Target, the ribonuclease P protein component from Micrococcales: MLRGSRDGRRRRRAGTPFLVVHVSVPAVSATDDASSPCPRVGLVVSRAVGNAVVRNRTSRRLRSLVRERLKDLPDGTDLVVRALPPAAAASTQQLAGALDEGLARVMERVA
Starting design, a nanobody: QVQLVESGGGLVQPGRSLRLSCAASGYTGDIYYMAWYRQAPGKQRELVASIWRSGRTNYADSVKGRFTISRDNGKNTVYLQMNSLKPEDTAVYYCNVDGNDYWGQGTQVTVSS

The predicted pose of the binder on its target:
């Protein structure tokens, strides 16, 4: 079991009414010898969000929104977005707004 | 300490335009995200528009096509151009930076009809 701060990575999270954003970024003093890896992304859409059809739709909507935002993330970022039950009924603009607010909060904290 | 100063509100007739601005001070680094929220009496504060450092924007459905968000990174200032104003746009408008919990006094926009 890996502990959060043991590898020098900084981990932060931010909750919104529709989703929770978790990030893990590399230590500030990482070498520049090679390009940092592209951001890695996970989505978590539990049974609390709805049935399989609802969860698959929610996942597809969030994946599309996250893809549009990858260029805004530092290299080496691990990003996990967890959908909360209200996400199932949220408009695309509500999900986008929540994602941006959550991302902004976690990026400010790791800077 | 972070300070946010909103300005540009006023009383206008439906169909008119206003331009809001918000200056952020107390920041020593780059601001990743700037946004406008609004709150009408008896309602929850809602996101109106946001803009990332890259220029990527996002708008609430109710204002898309009528409002335009922009930013001046050199001045840490965000703007909201509000065209074709409707009575439903009446609210106190607040800016926000990086999703933090600091809020200014806001600026009142009243569209009378």
């Amino acid at each position: 079991m890996l502990r959060g701060s043991r590898d020098g990575r900084r981990r932060r999270r931010a909750g919104t009414p529709f989703l929770v954003v978790h990030v893990s970024v590399p230590a500030v003093s990482a070498t520049d010898d090679a390009s940092s890896p592209c951001p890695r992304v996970g989505l978590v859409v539990s049974r609390a969000v709805g049935n399989a059809v609802v969860r698959n739709r929610t996942s597809r909507r969030l994946r599309s929104l996250v893809r549009e935002r990858l260029k805004d993330l530092p290299d080496g970022t691990d990003l996990v977005v967890r959908a909360l039950p209200p996400a199932a009924a949220a408009s695309t603009q509500q999900l986008a707004g929540a994602l941006d607010e959550g991302l902004a909060r976690v990026m400010e904290r790791v800077a | 300490q972070v300070q946010l100063v909103e300005s540009g509100g006023g009383l206008v007739q439906p169909g008119r335009s206003l331009r809001l601005s918000c200056a952020a001070s107390g920041y020593t680094g780059d601001i990743y995200y700037m946004a406008w929220y609004r709150q009408a009496p008896g309602k929850q504060r809602e996101l109106v528009a946001s803009i990332w450092r890259s220029g990527r924007t996002n708008y609430a459905d109710s204002v898309k096509g009528r409002f335009t968000i922009s930013r001046d990174n050199g001045k840490n200032t965000v703007y909201l151009q509000m065209n074709s104003l409707k009575p439903e746009d009446t609210a106190v408008y607040y800016c926000n930076v990086d999703g933090n919990d600091y809020w200014g006094q806001g600026t009142q926009v009243t569209v009378s009809s």

Every structure and every effect on binding described here was predicted by computer; none was measured.

### Asn58Asp

The starting design was the first baseline. Numbering runs sequentially along each chain, not by an antibody scheme. In the second binding loop (CDR2), the binder's Asn58 lay lightly against target residues Gln93, Ala96, Gly97 and Asp100. The swap made it an aspartate.

Set against the baseline, this variant was predicted to be a far weaker binder. The model no longer placed the complex with confidence, so there are no new contacts to read. A likely reason is the added negative charge close to the target's Asp100. The baseline stood.

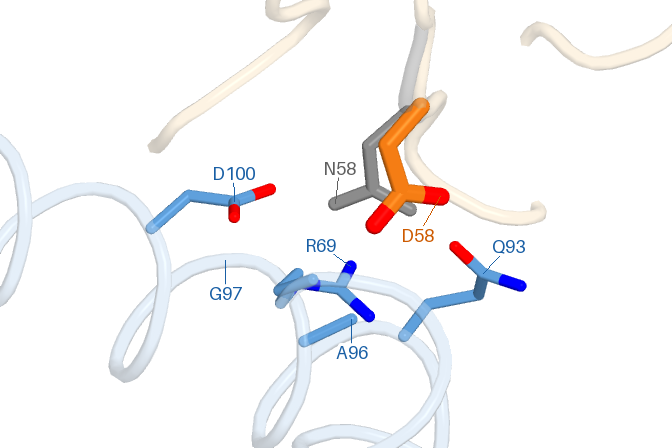
Asn58Asp laid onto the earlier pose, near target residues Arg69, Gln93, Ala96, Gly97 and Asp100, with the old side chain gray, the new one orange and the target's residues blue. The close-ups each come from a single predicted structure, whose polar contacts are dashed; the description keeps to bonds found in a majority of the models.

### Ser50Gly

Ser50, also in CDR2, made only slight contact with the target's Asp100. Glycine removed its small polar side chain.

With Ser50Gly, the binder was predicted to hold the target much less firmly, and its placement became uncertain. So light a contact doesn't explain so large a drop. The baseline was kept.

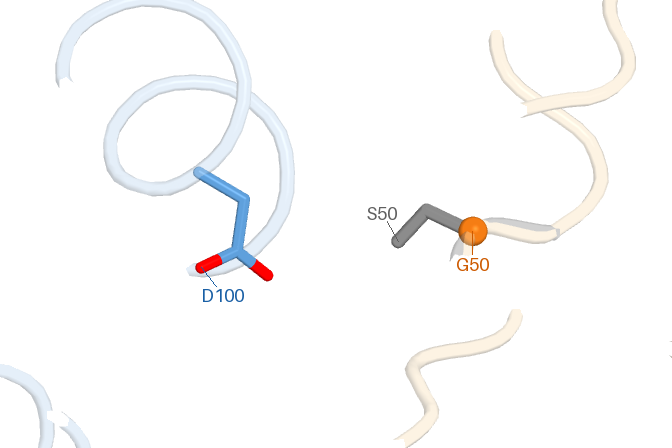
Ser50Gly laid onto the earlier pose, beside the target's Asp100.

### Tyr33Leu/Trp52Phe

Two aromatic residues changed together. Tyr33, in CDR1, rested on the target's Asp100 and Ala104. Trp52, in CDR2, covered Asp72, Asp100, Leu103 and Ala104, and hydrogen-bonded to Asp100.

The double variant's predicted binding fell far below the baseline's, and the model gave no reliable arrangement. Phenylalanine's side chain can't form tryptophan's hydrogen bond, and leucine lacks tyrosine's ring and hydroxyl; either loss may have mattered. The pair can't be separated, and it was not carried forward.

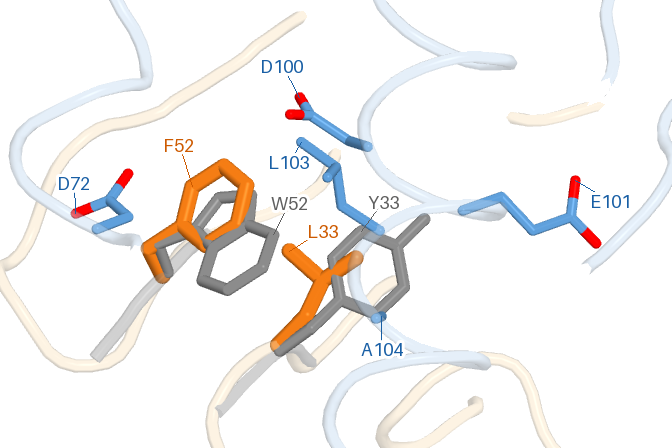
Tyr33Leu/Trp52Phe laid onto the earlier pose, with target residues Asp72, Asp100, Glu101, Leu103 and Ala104.

### Tyr32His/Arg56Lys

In CDR1, Tyr32 sat against the target's Met107. In CDR2, Arg56 formed salt bridges with Asp72 and Asp100 while lying against Arg69, a residue of like charge.

My guess, from the prediction, is that Tyr32His/Arg56Lys weakens binding severely. The binder settled into a different pose: His32 met Asp72, Leu73 and Pro74, while Lys56 kept a salt bridge to Asp100 but not the one to Asp72. That lost charge pairing may have contributed, though the new pose blurs any comparison. The baseline was unchanged.

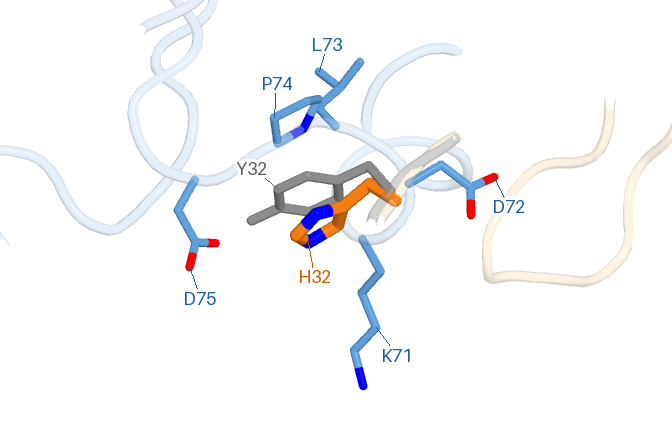
Tyr32His/Arg56Lys, with the old binder laid onto the new pose, near target residues Lys71, Asp72, Leu73, Pro74 and Asp75.

### Asn58Met/Gly99Trp

This design put larger, more hydrophobic side chains at Asn58, with its light contacts described above, and at Gly99 in CDR3, which just reached the target's Ala104 and Arg105.

The variant was annotated as affinity-lowering, a clear predicted loss. Met58 did gain contact with Asp100, Glu101 and Ala104, and Trp99 with Met107, Glu108 and Ala111. But the pose shifted: Tyr32 moved from Met107 to Asp72, Leu73 and Pro74, Tyr33 left Asp100, and Trp52 lost its hydrogen bond there. The new bulk probably cost more in displaced contacts than it added. The baseline stayed.

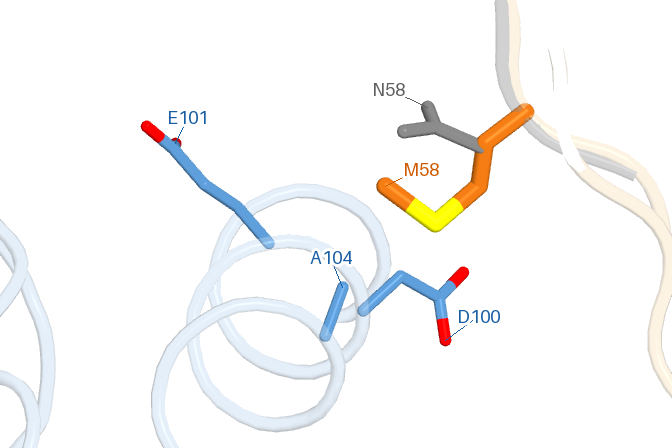
Asn58Met from the double swap, with the old binder laid onto the new pose, near target residues Asp100, Glu101 and Ala104.

### Tyr33Phe/Trp52Asp

Tyr33 and Trp52 changed again, giving up the same contacts with the helix around Asp100 and Ala104.

What this variant was predicted to do to binding, relative to the baseline, was reduce it plainly. The binder moved elsewhere, with Phe33 against the target's Leu84, Pro85 and Pro86 and Asp52 holding nothing steadily. Replacing a large aromatic with an acid near Asp72 and Asp100 would be expected to disfavor the original site. The baseline remained in place.

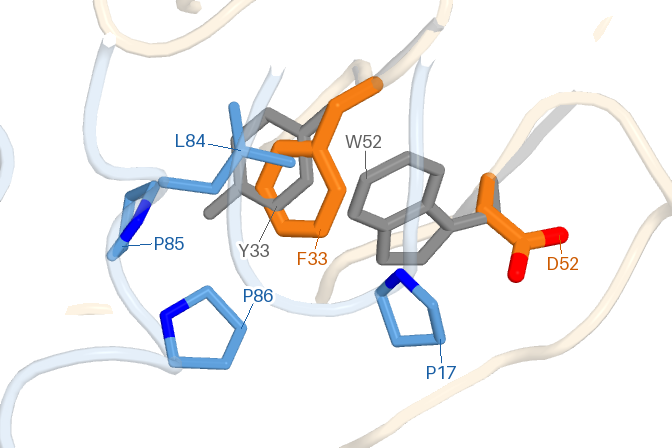
Tyr33Phe/Trp52Asp, with the old binder laid onto the new pose, near target residues Pro17, Leu84, Pro85 and Pro86.

### Tyr33Lys

Here Tyr33 changed alone, from a ring resting on Asp100 and Ala104 to a flexible, positively charged chain.

Set against the baseline, Tyr33Lys was predicted to be a much weaker binder. Lys33 only grazed Ala104. The pose shifted, costing Trp52's hydrogen bond to Asp100 and Asp98's contacts with Arg105 and Glu108, while Ser54 gained contact with Lys71. Lysine's charge apparently didn't replace the aromatic surface, even with acids nearby. The baseline held.

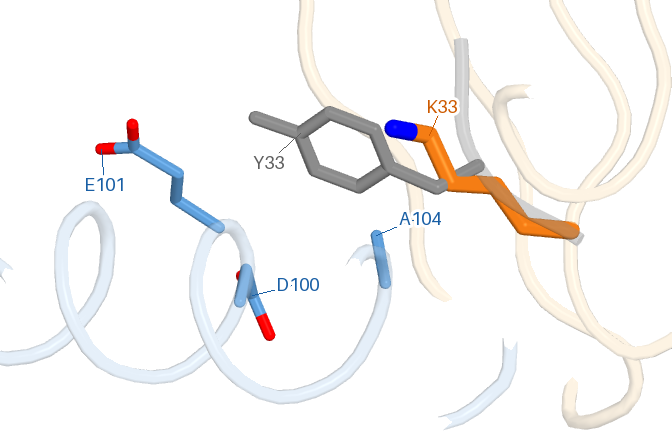
Tyr33Lys near target residues Asp100, Glu101 and Ala104.

### Tyr32Ser/Asp98Asn

Tyr32 still sat on Met107. Asp98, in CDR3, shared a backbone-to-backbone hydrogen bond with the target's Arg105 and lay against Glu108.

With both swaps, the binder was predicted to hold the target less firmly, by a clear margin. In a different pose, Ser32 met Pro74 and Asn98 lightly touched Pro74 and Met107. Serine offers much less surface than tyrosine, which may be part of the cause, but the two effects can't be divided. The baseline was retained.

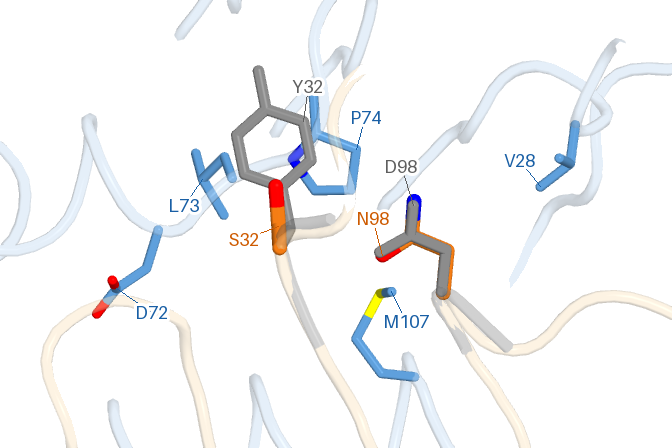
Tyr32Ser/Asp98Asn, with the old binder laid onto the new pose, near target residues Val28, Asp72, Leu73, Pro74 and Met107.

### Arg56Gln

Arg56 changed alone, putting at stake its salt bridges to Asp72 and Asp100 and its contact with Arg69.

The variant's predicted binding fell well short of the baseline's, with no dependable placement. Glutamine has neither arginine's charge nor a strongly hydrophobic surface, so it probably offered little in exchange. The baseline went on unchanged.

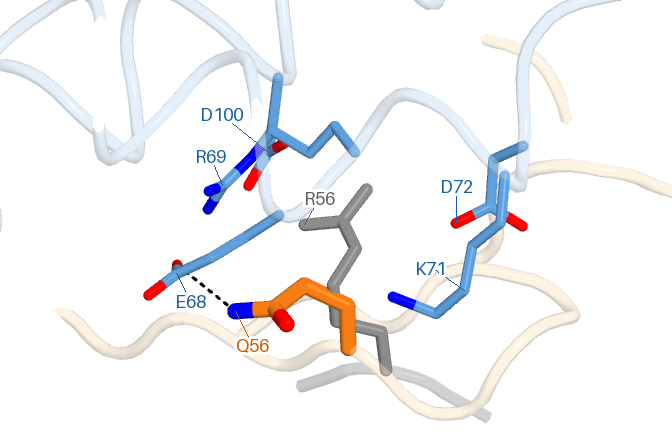
Arg56Gln near target residues Glu68, Arg69, Lys71, Asp72 and Asp100.

### Ser54Arg/Arg56Gly

Ser54, in CDR2, hydrogen-bonded to the target's Asp72. This design gave it a long, charged side chain and stripped Arg56 back to glycine.

My guess, following the prediction, is that the pair weakens binding greatly. The complex could not be modelled with confidence. Glycine leaves no side chain to meet the target at position 56, and Arg54 would bring positive charge near Arg69 and Lys71; which mattered more is unknown. The baseline stood.

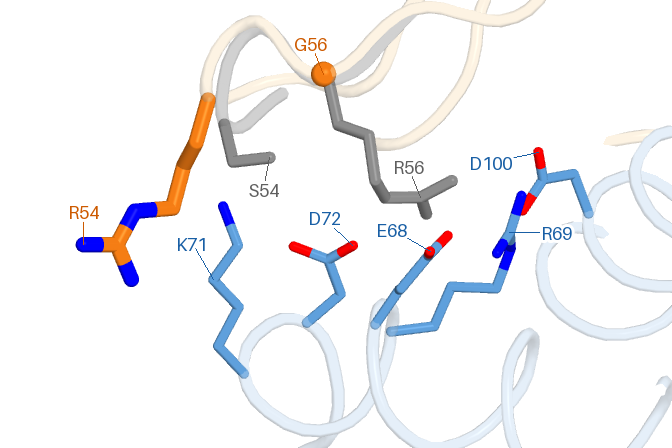
Ser54Arg/Arg56Gly laid onto the earlier pose, near target residues Glu68, Arg69, Lys71, Asp72 and Asp100.

### Arg56Leu

Once more Arg56 changed alone, this time to an uncharged, hydrophobic side chain that could not keep the salt bridges to Asp72 and Asp100.

Variant Arg56Leu was annotated as affinity-enhancing, a clear predicted gain. Leu56 lay against Glu68 and Arg69. Trp52 also reached Met107, and Ser54 gained contact with Lys71 and a hydrogen bond from its own backbone to Asp72, though Asp98 lost its bond to Arg105. Leucine probably helped by removing the like charge beside Arg69 while keeping a hydrophobic surface. This design became the new baseline.

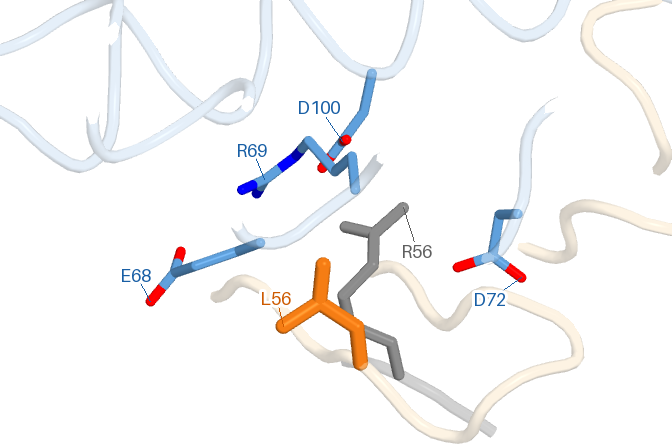
Arg56Leu near target residues Glu68, Arg69, Asp72 and Asp100.

### Tyr33Lys/Asn58Leu

In the new baseline, Tyr33 still covered Asp100 and Ala104. Asn58 now hydrogen-bonded to the backbone of the target's Gln93 and lay on Ala96.

What this double variant was predicted to do to binding was reduce it sharply, with no trustworthy pose. Leucine's side chain can't make asparagine's hydrogen bond, and Tyr33Lys had already looked harmful alone in the earlier baseline. Their shares remain unclear. The Arg56Leu baseline stayed.

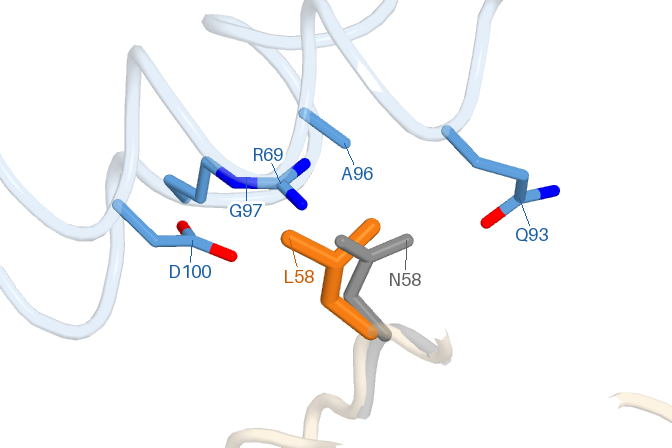
Asn58Leu from the double swap, laid onto the earlier pose, near target residues Arg69, Gln93, Ala96, Gly97 and Asp100.

### Arg53Asn

Arg53, in CDR2, made slight contact with the target's Asp72. Asparagine is shorter and uncharged.

Against the baseline, Arg53Asn was predicted to be a far weaker binder. Yet Asn53 touched Asp72 just as lightly, so the contacts don't explain the loss. The baseline was kept.

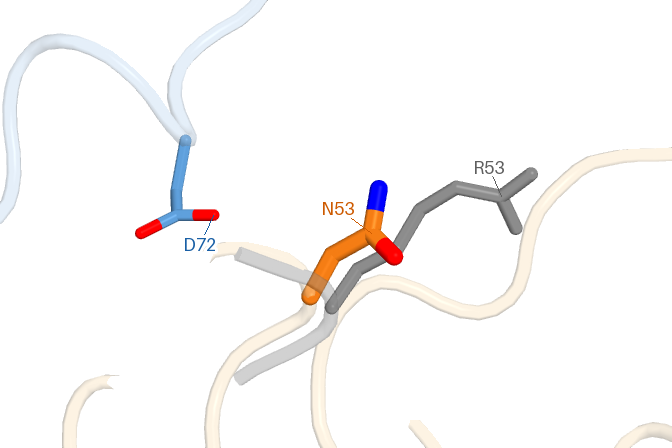
Arg53Asn beside the target's Asp72.

### Asn58Glu

Asn58, with its hydrogen bond to Gln93's backbone and its contact with Ala96, was exchanged for a longer acid.

With Asn58Glu, the binder was predicted to hold the target far less firmly, and its position could not be settled. Negative charge near Asp100 is again a plausible cause. The baseline didn't move.

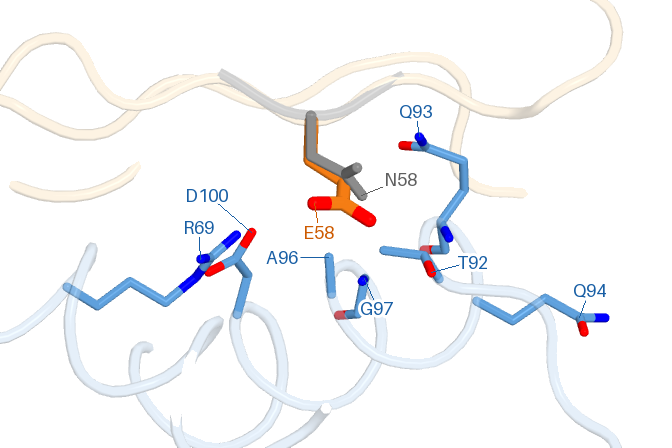
Asn58Glu laid onto the earlier pose, near target residues Arg69, Thr92, Gln93, Gln94, Ala96, Gly97 and Asp100.

### Tyr32Glu/Tyr59Ser

Both tyrosines sat at the margin of the interface: Tyr32 lightly touched Met107, and Tyr59, in CDR2, lightly touched Gln93.

The double variant's predicted binding clearly outperformed the baseline's. Glu32 came near the target's Asp72, a like charge that should not help in itself, and Ser59 kept the light touch on Gln93. The contacts don't explain the gain, and neither swap can claim it. Both were carried into the new baseline.

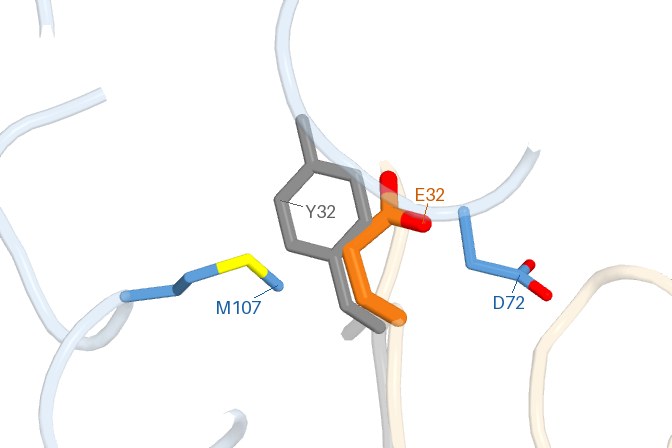
Tyr32Glu from the double swap, near target residues Asp72 and Met107.

### Ser54Asp

Ser54 lay on Lys71 and hydrogen-bonded to Asp72 through both its backbone and its side chain. The swap added a negative charge.

My guess, from the prediction, is that Ser54Asp weakens binding badly; the model lost its confident placement. Repulsion from Asp72 is the likely reason, despite Lys71 nearby. The baseline remained.

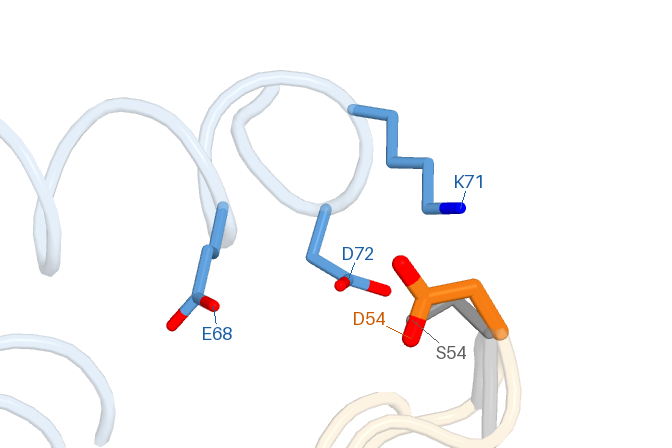
Ser54Asp laid onto the earlier pose, near target residues Glu68, Lys71 and Asp72.

### Ser50Tyr

Ser50, still lightly touching the target's Asp100, was replaced by a large aromatic.

Variant Ser50Tyr was annotated as strongly affinity-lowering, again a prediction, and no firm pose emerged. Tyrosine's bulk may not fit where serine did. The baseline was unchanged.

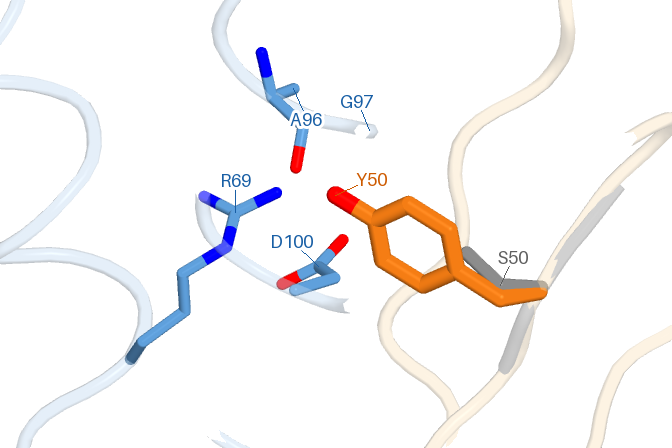
Ser50Tyr laid onto the earlier pose, near target residues Arg69, Ala96, Gly97 and Asp100.

### Ser54Asn/Asn100Asp

Ser54 kept its contacts with Lys71 and Asp72. The binder's Asn100, in CDR3, lay against the target's Glu108.

Relative to the baseline, this pair was predicted to reduce binding heavily, without a confident pose. An acid facing Glu108 may be one cause, but the larger Asn54 could be another. The baseline held.

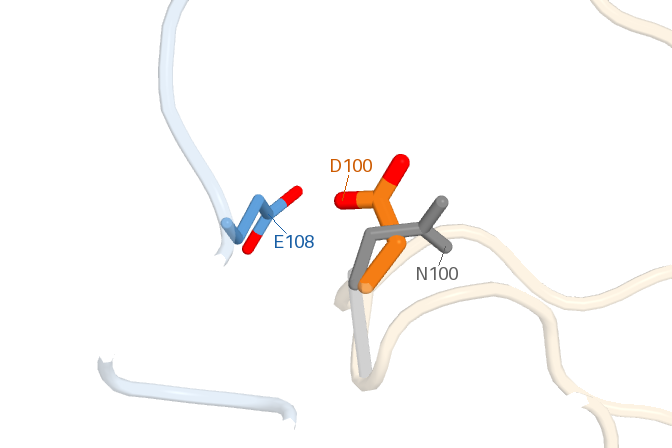
Asn100Asp from the double swap, laid onto the earlier pose, beside the target's Glu108.

### Overall best

The best design carried Arg56Leu, Tyr32Glu and Tyr59Ser, and was predicted to bind far more strongly than the start.

Final design: QVQLVESGGGLVQPGRSLRLSCAASGYTGDIEYMAWYRQAPGKQRELVASIWRSGLTNSADSVKGRFTISRDNGKNTVYLQMNSLKPEDTAVYYCNVDGNDYWGQGTQVTVSS

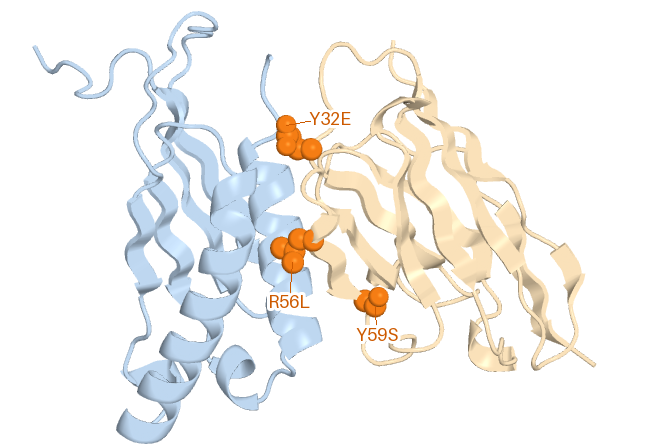
The whole final complex, with the target pale blue, the binder pale orange and the side chains that differ from the start shown as orange spheres.

### What this target wants from a binder

The predictions favor aromatic side chains at the center. Tyr33 and Trp52 meet the helix around Asp100 and Ala104, and Trp52 adds a hydrogen bond to Asp100. Every design that changed either one did worse, though only Tyr33Lys was tried alone.

Around them, small polar residues do precise work. Ser54 bonds to Asp72, and Asn58 bonds to Gln93's backbone. Acids did badly at both positions when tried alone; larger or hydrophobic replacements failed too, but only in pairs. Ser50 tolerated neither glycine nor tyrosine, and Arg53 seems worth keeping, for reasons the contacts don't show.

Position 56, beside Glu68 and Arg69, favored hydrophobic leucine over arginine or glutamine. Losing a salt bridge can therefore be acceptable when the replacement suits its surroundings.

New negative charge near Asp72, Asp100 or Glu108 is generally a risk. Glu32 is the exception, accepted near Asp72 alongside Tyr59Ser; which of those two swaps helped is still open.